# Designing a minibinder against ubiquitin-related modifier 1 homolog

The target, ubiquitin-related modifier 1 homolog: MVWVYLQFSGGLETLFDNVKSHKVDIPSKKPDRTTVKSVVSYIQKKMLKKNPEMFLKGKELRPGILVLINDIDWELGGKEECIVESNDVVLFLSTLHGG

The starting binder, 94 residues long: DERRERIRELREYVKTKKRQVREIKDPEDREQLQKAITVFAARQFLAIPNPDIEDGPLILEEARDAADRFFDNEEERAFFRRQLRAAVERRKRQ

This is the structural model for those sequences.
Amino acid sequence: MVWVYLQFSGGLETLFDNVKSHKVDIPSKKPDRTTVKSVVSYIQKKMLKKNPEMFLKGKELRPGILVLINDIDWELGGKEECIVESNDVVLFLSTLHGG
Amino acid sequence: DERRERIRELREYVKTKKRQVREIKDPEDREQLQKAITVFAARQFLAIPNPDIEDGPLILEEARDAADRFFDNEEERAFFRRQLRAAVERRKRQ
Repeated sequence: MVWVYLQFSGGLETLFDNVKSHKVDIPSKKPDRTTVKSVVSYIQKKMLKKNPEMFLKGKELRPGILVLINDIDWELGGKEECIVESNDVVLFLSTLHGG
Repeated sequence: DERRERIRELREYVKTKKRQVREIKDPEDREQLQKAITVFAARQFLAIPNPDIEDGPLILEEARDAADRFFDNEEERAFFRRQLRAAVERRKRQ
């Protein structure tokens, strides 16, 4: 397993009872191949309870949500395919009103 | 000169957004939104065509100059430069 800190801001924290930071263990068969896509799937299956459309569009992260991995934008590092490692901080930030 | 105008427009956008962020009361929310503005600026800067730069040190030197134009404190400038460096390094691996 790979453990990470998930942070939610820009209003997304309301989907998780206003808890902004969560330490979670992400299931992984190969820890060196755990990706942001794996993290998003975990959130969808285990954490997301209400108003999933604020976080997801279909099974993908909703456009307008920024993802930072240790303060680096996931888009600049490969988006869903960015590798995450234990002790990483993954921030999901909804931009103000679609940016 | 067309590139310079787009950079100037981006600088004004950043200034406007930073003023709006300063009105946010919660320091943690303010910091996170400032990060978002900085990431946006990095993305837009890299999207502006630059015929003289393919990869590497030239982009980073131009990024330093842009960071100084866009941001008034070193923490923000360093964060902006870090975003651009990650993007340049990603391009080299492709």

The site on the target combines a leucine-rich sheet, the tail around Leu96, and an acidic patch formed by Asp71, Asp73 and Glu75. Binder helix 2 runs across it from target Lys20 to the acidic patch, while helix 4 lies against target Asp71, Ile72 and Leu76.

All structures and effects of swaps are inferred by computation, not measured. Each step alters the parent sequence, the best design so far, and its swaps are carried forward only if predicted binding improves.

## The rim of the site

Step 1 is F79W/R90E, in helix 4, where Phe79 rests on target Asp71 and Arg90 on target Gly77. After these swaps, the binder is predicted to show a large loss in affinity relative to the parent sequence. No reliable bound arrangement emerges. Glutamate may be repelled by the acidic patch, or tryptophan may be too bulky, but the effects cannot be separated.

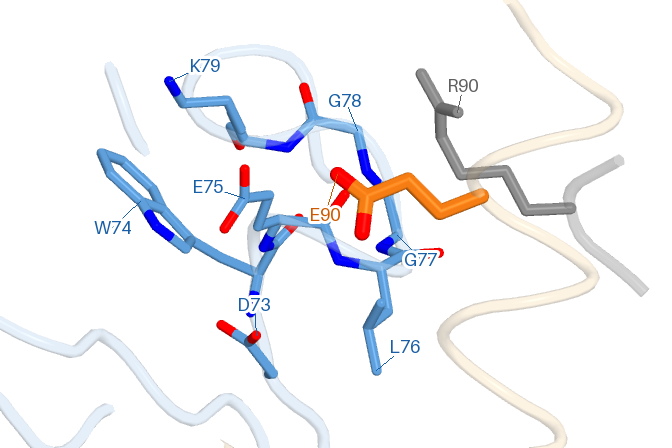
R90E overlaid on the parent's pose near target Glu75, Leu76 and Gly77, with the old side chain gray, the new one orange and target residues blue. Dashes in these pictures mark polar contacts in a single prediction; only those that persist from model to model count as bonds in the text.

Step 2, L33V, shortens a leucine that touches target Leu96. The predicted effect on binding is negligible. The binder sits differently, with Val33 against target Leu66, so one hydrophobic contact may substitute for another.

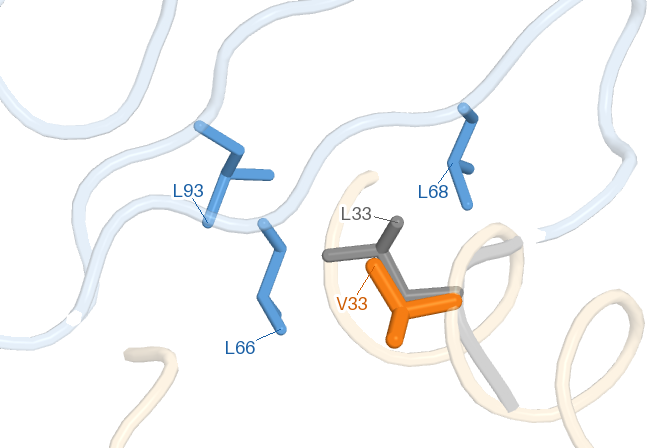
L33V near target Leu66, Leu68 and Leu93, with the old binder overlaid on the new pose.

Step 3, E28A, removes an acidic side chain lying against target Lys20. The variant is expected to bind far less strongly than the parent sequence. It cannot be placed on the target with confidence, which suggests that this parent depends on negative charge near that lysine.

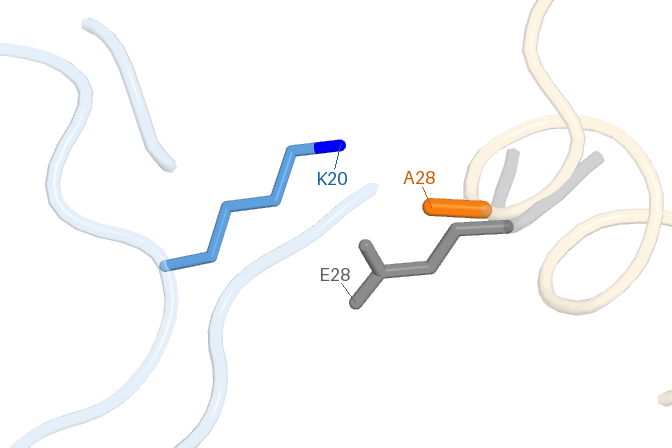
E28A overlaid on the parent's pose beside target Lys20.

## The target's tail

Step 4 is L33Q/A42M. Binder Leu33 touches target Leu96, while Ala42 has no consistent partner. In the modelled complex this is an affinity-enhancing change, and the variant becomes the parent sequence. Gln33 hydrogen-bonds to the backbone of target Ser94 and Leu96, which a leucine side chain cannot do, and Met42 reaches target Asp73 and Leu76. Binder Arg90 also gains a hydrogen bond to the backbone of target Leu76. Either swap, or both, may be responsible.

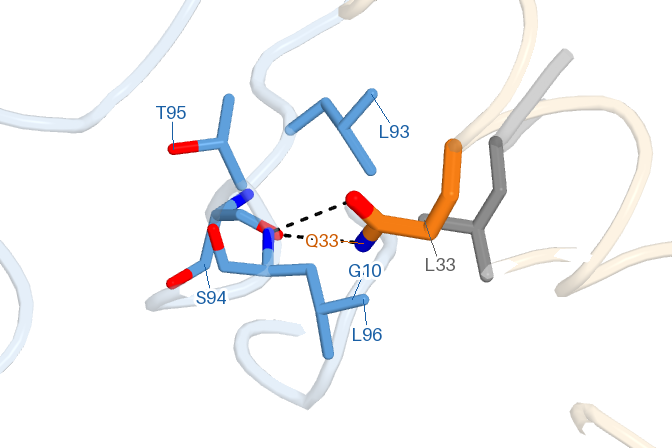
L33Q beside target Ser94, Thr95 and Leu96.

Step 5, K17R, replaces a helix 1 lysine that grazes target His97, Gly98 and Gly99. Predicted affinity is essentially unchanged. Arg17 hydrogen-bonds to the backbone of target Leu96, apparently to little benefit, and lysine stays.

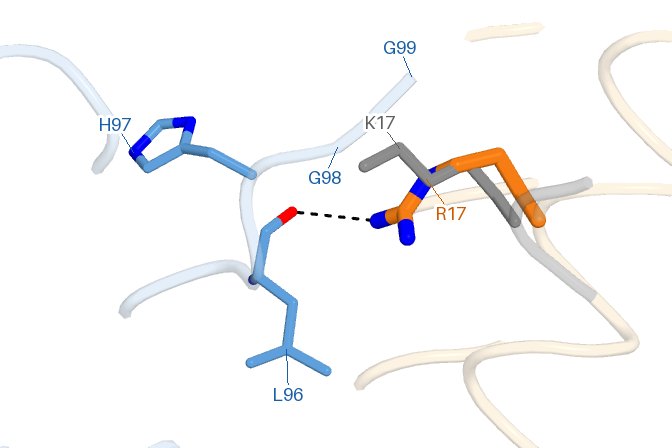
K17R beside the target's tail, Leu96 to Gly99.

## The acidic patch and adjoining sheet

Step 6 is K35R/A86I/A87I. Binder Lys35 forms a salt bridge with target Asp71, while Ala86 and Ala87 meet target Ile72 and Leu76, respectively. After these swaps, the binder is expected to lose affinity. The new residues keep the same partners, so the contacts do not explain the loss, although isoleucines may fit poorly where helix 4 approaches closely.

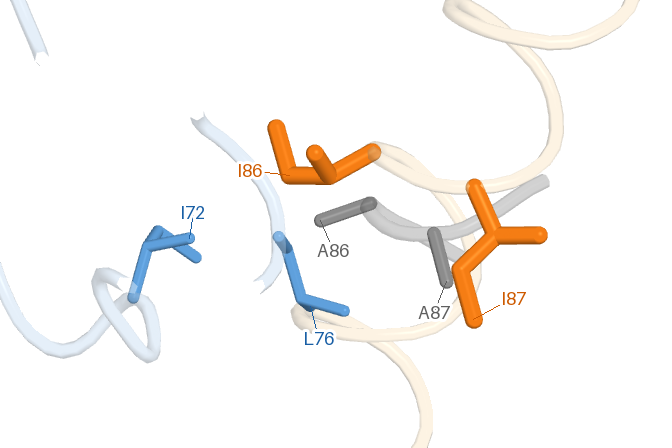
A86I/A87I against target Ile72 and Leu76.

Step 7 is V21A/A36P/V39T. Binder Val21 brushes target Leu96, Ala36 rests on target Thr95, and Val39 on target Leu66 and Asp73. The prediction is sharply reduced binding. Ala21 loses its contact, Pro36 touches target Leu66, Leu93 and Thr95, and Thr39 keeps valine's partners. Proline may distort helix 2, and threonine's hydroxyl may suit the leucine surface poorly, but neither is tested alone.

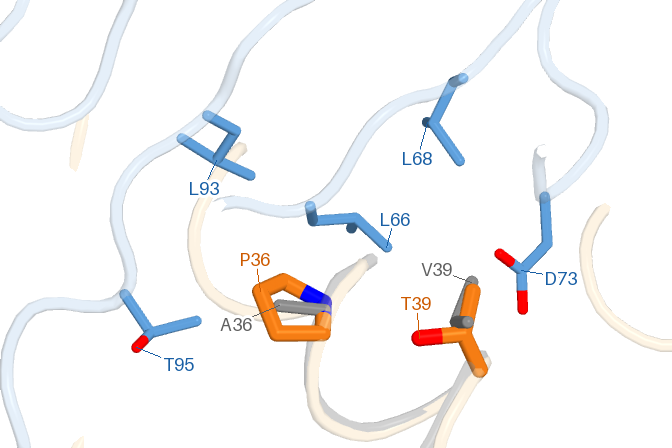
A36P/V39T near target Leu66, Asp73, Leu93 and Thr95.

Step 8, Q83N, shortens an amide side chain that hydrogen-bonds to the backbone of target Asp71 and Asp73 and touches target Ile72. The variant is predicted to bind about as strongly as the parent sequence, which stands. Asn83 preserves these interactions, suggesting that either length reaches.

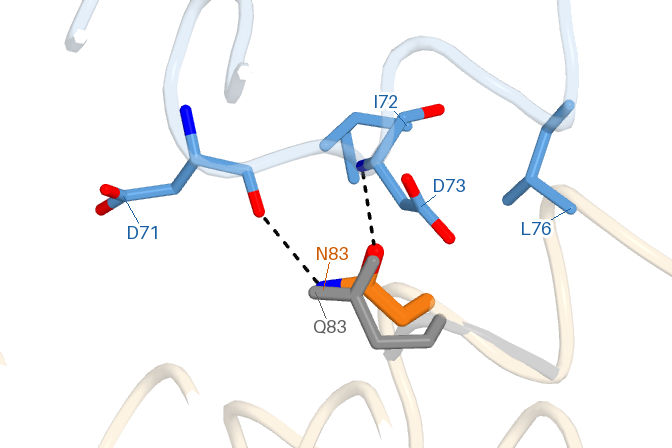
Q83N beside target Asp71, Ile72 and Asp73.

Step 9 is Q33I/A36R/Q83K. Binder Gln33 and Gln83 hydrogen-bond to the target backbone at the tail and acidic patch, respectively, and Ala36 meets target Thr95. As modelled, this is a strongly affinity-reducing change. No dependable complex is predicted. Losing the amides and crowding arginine into alanine's space are both plausible causes.

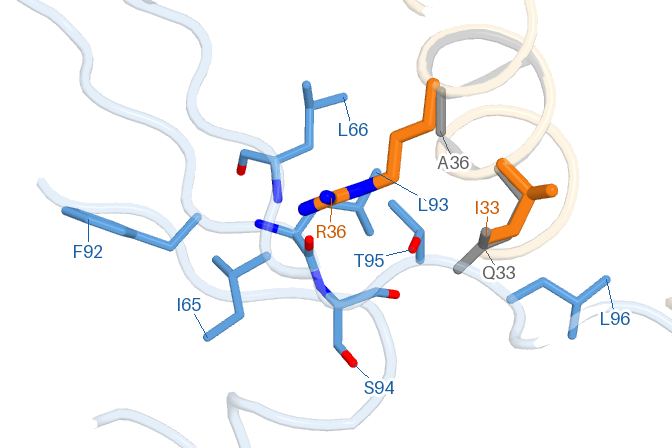
Q33I/A36R overlaid on the parent's pose near target Leu66 and Leu93 to Leu96.

## The sheet and the base of the tail

Step 10, Q32N, shortens a helix 2 glutamine lying on target Leu93. Predicted affinity improves, and the swap joins the parent sequence. Asn32 retains that contact and hydrogen-bonds to target Ser9, probably because the shorter side chain positions its amide better. Binder Asp26 also gains a salt bridge with target Lys20, and binder Lys35 settles against target Leu68.

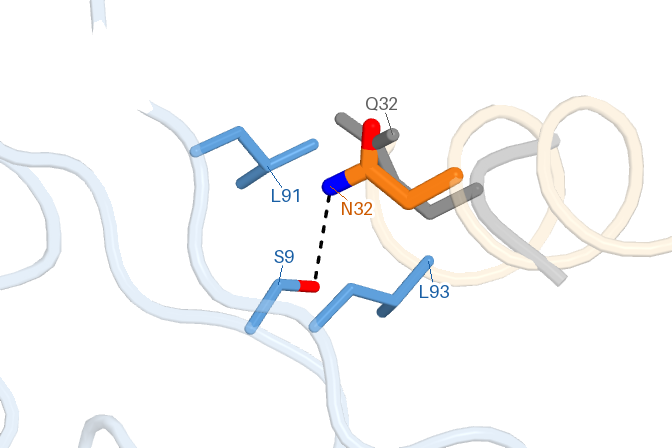
Q32N beside target Ser9, Leu91 and Leu93.

Step 11, Q33N, applies the same shortening to the glutamine bonded to the backbone of target Ser94 and Leu96. After this swap, the binder shows a predicted loss in affinity. Asn33 only skims target Leu93 and Thr95, and the backbone bonds disappear. Here the amide seems to need glutamine's reach.

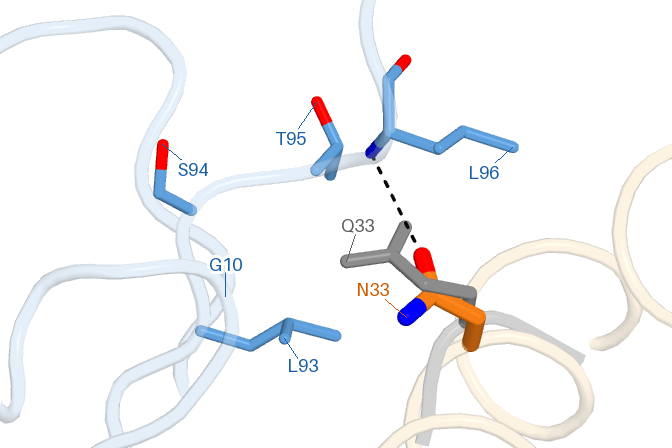
Q33N near target Leu93, Ser94, Thr95 and Leu96.

## The outer contacts

Step 12 is Y13F/E28D. Binder Tyr13, in helix 1, touches target His97, and Glu28 now forms a salt bridge with target Lys20. The prediction is little or no effect on binding, though neither new residue holds a steady contact. Unlike alanine in step 3, aspartate keeps the negative charge, and binder Asp26 may now be enough to engage the lysine.

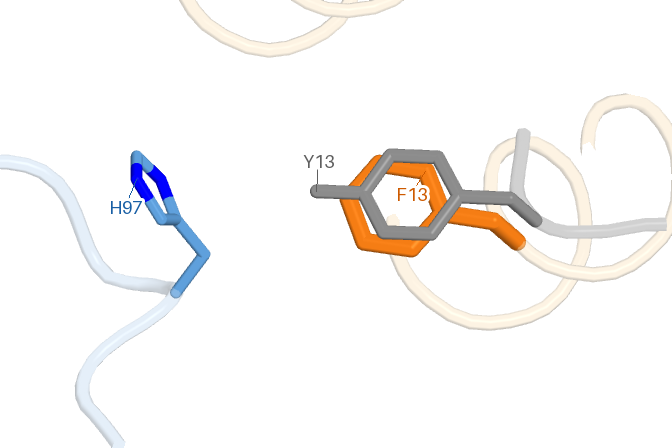
Y13F beside target His97.

Step 13 is I24E/E28K/R82E. Binder loop residue Ile24 grazes target Leu96, Glu28 pairs with target Lys20, and Arg82 pairs with target Asp71 while touching target Ile72. The variant is expected to bind less strongly than the parent sequence. Glu24 and Lys28 have no stable partners, and Glu82 only just reaches target Ile72. The charge reversals plausibly turn attraction into repulsion, though no swap is isolated.

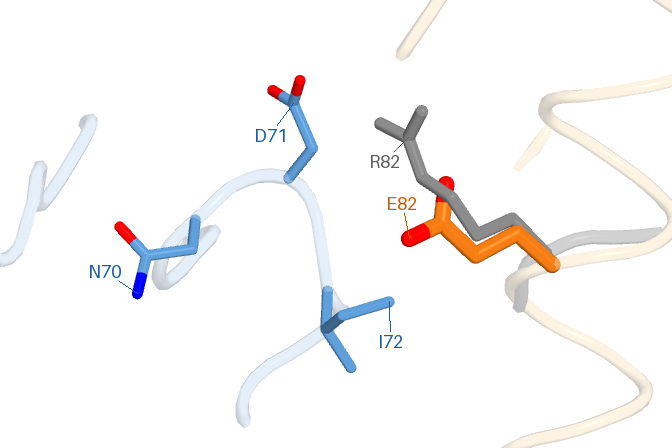
R82E near target Asn70, Asp71 and Ile72.

## Helix 4 and the start of helix 2

Step 14 is I59L/F79M/Q83N. Binder Ile59, in helix 3, has no regular target contact, Phe79 rests on target Asp71, and Gln83 bonds to the backbone of target Asp71 and Asp73. This is an affinity-enhancing change in the modelled complex, and all three swaps are kept. Leu59 stays off the interface, Met79 keeps phenylalanine's partner, and Asn83 retains the backbone bonds while adding contact with target Leu76. Since Q83N alone is neutral in an earlier parent, the gain may come from the other swaps or from the combination.

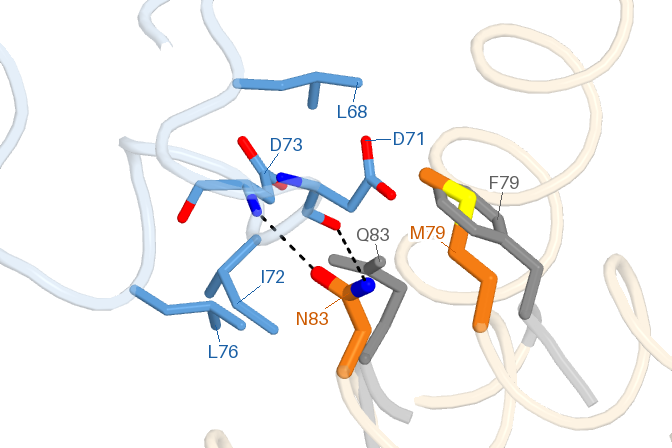
F79M/Q83N near target Asp71, Ile72, Asp73 and Leu76.

Step 15, D29E, lengthens an aspartate that pairs with target Lys20 but sits near the like charge of target Glu13. Predicted affinity is about the same. Glu29 merely brushes target Ser9 and Gly10, so the lost attraction and relieved repulsion may cancel.

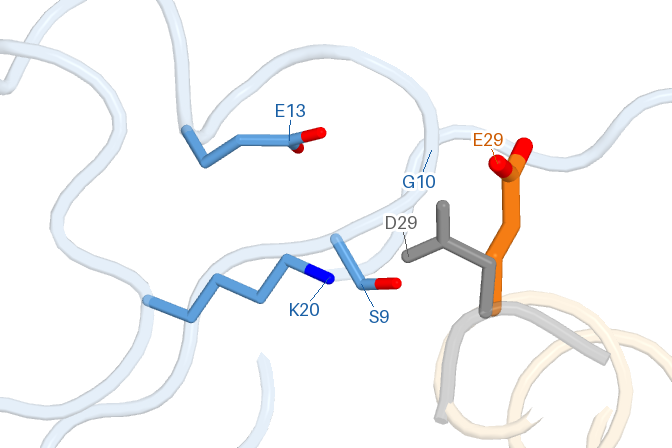
D29E near target Ser9, Gly10, Glu13 and Lys20.

Step 16, R85E, reverses the charge of a helix 4 residue with no lasting target contact. After this swap, the binder is predicted to roughly match the parent sequence in affinity. Glu85 also lacks a partner, which probably explains the tolerance.

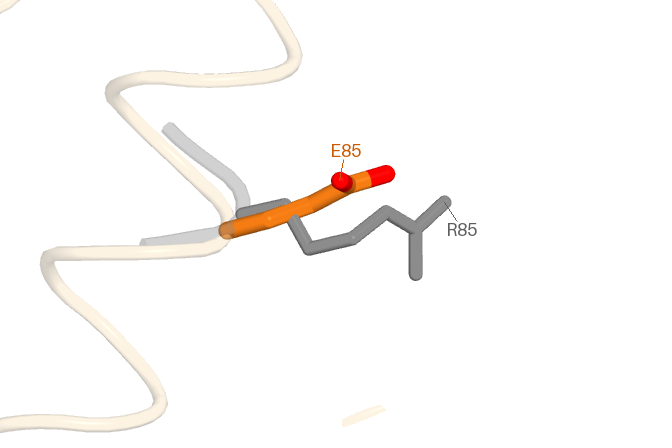
R85E, with no target residue close enough to be drawn.

## What the target wants from a binder

The best design comes from step 14. It carries Q32N/L33Q/A42M/I59L/F79M/Q83N and is predicted to bind far better than the starting binder.

Its sequence: DERRERIRELREYVKTKKRQVREIKDPEDRENQQKAITVFAMRQFLAIPNPDIEDGPLLLEEARDAADRFFDNEEERAMFRRNLRAAVERRKRQ

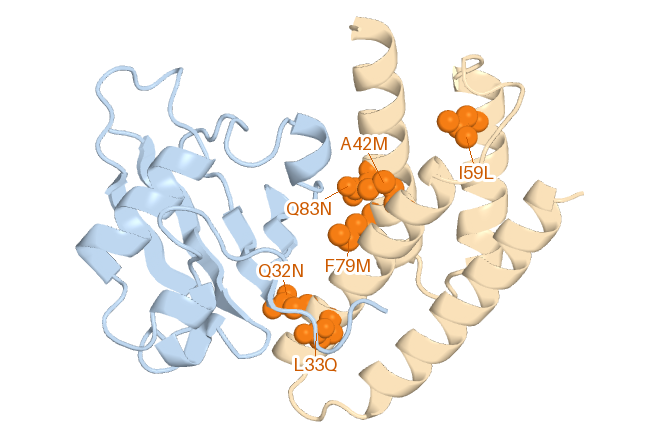
The whole final complex, with the target pale blue, the binder pale orange and side chains that differ from the start as orange spheres.

The predictions favor amides matched in length to their partners. On the binder, that means asparagine at 32 for target Ser9, glutamine at 33 for the backbone around target Ser94, and either amide at 83 for the backbone of target Asp71 and Asp73. Nonpolar packing surrounds these bonds: binder Val39 lies on target Leu66 and Leu68, Phe40 on target Thr95, Met42 on target Asp73, and Met79 on target Asp71.

They also favor complementary charge, with binder Lys35, Arg43, Arg82 and Arg90 around the acidic patch, and acidic binder residues at 26, 28 and 29 near target Lys20. Shortening binder Gln33 or stripping the charge from Glu28 is predicted to cost affinity. Interface charge reversals, proline in helix 2, and bulky replacements for binder Ala36, Ala86 and Ala87 also look best avoided, although that evidence comes only from combined swaps.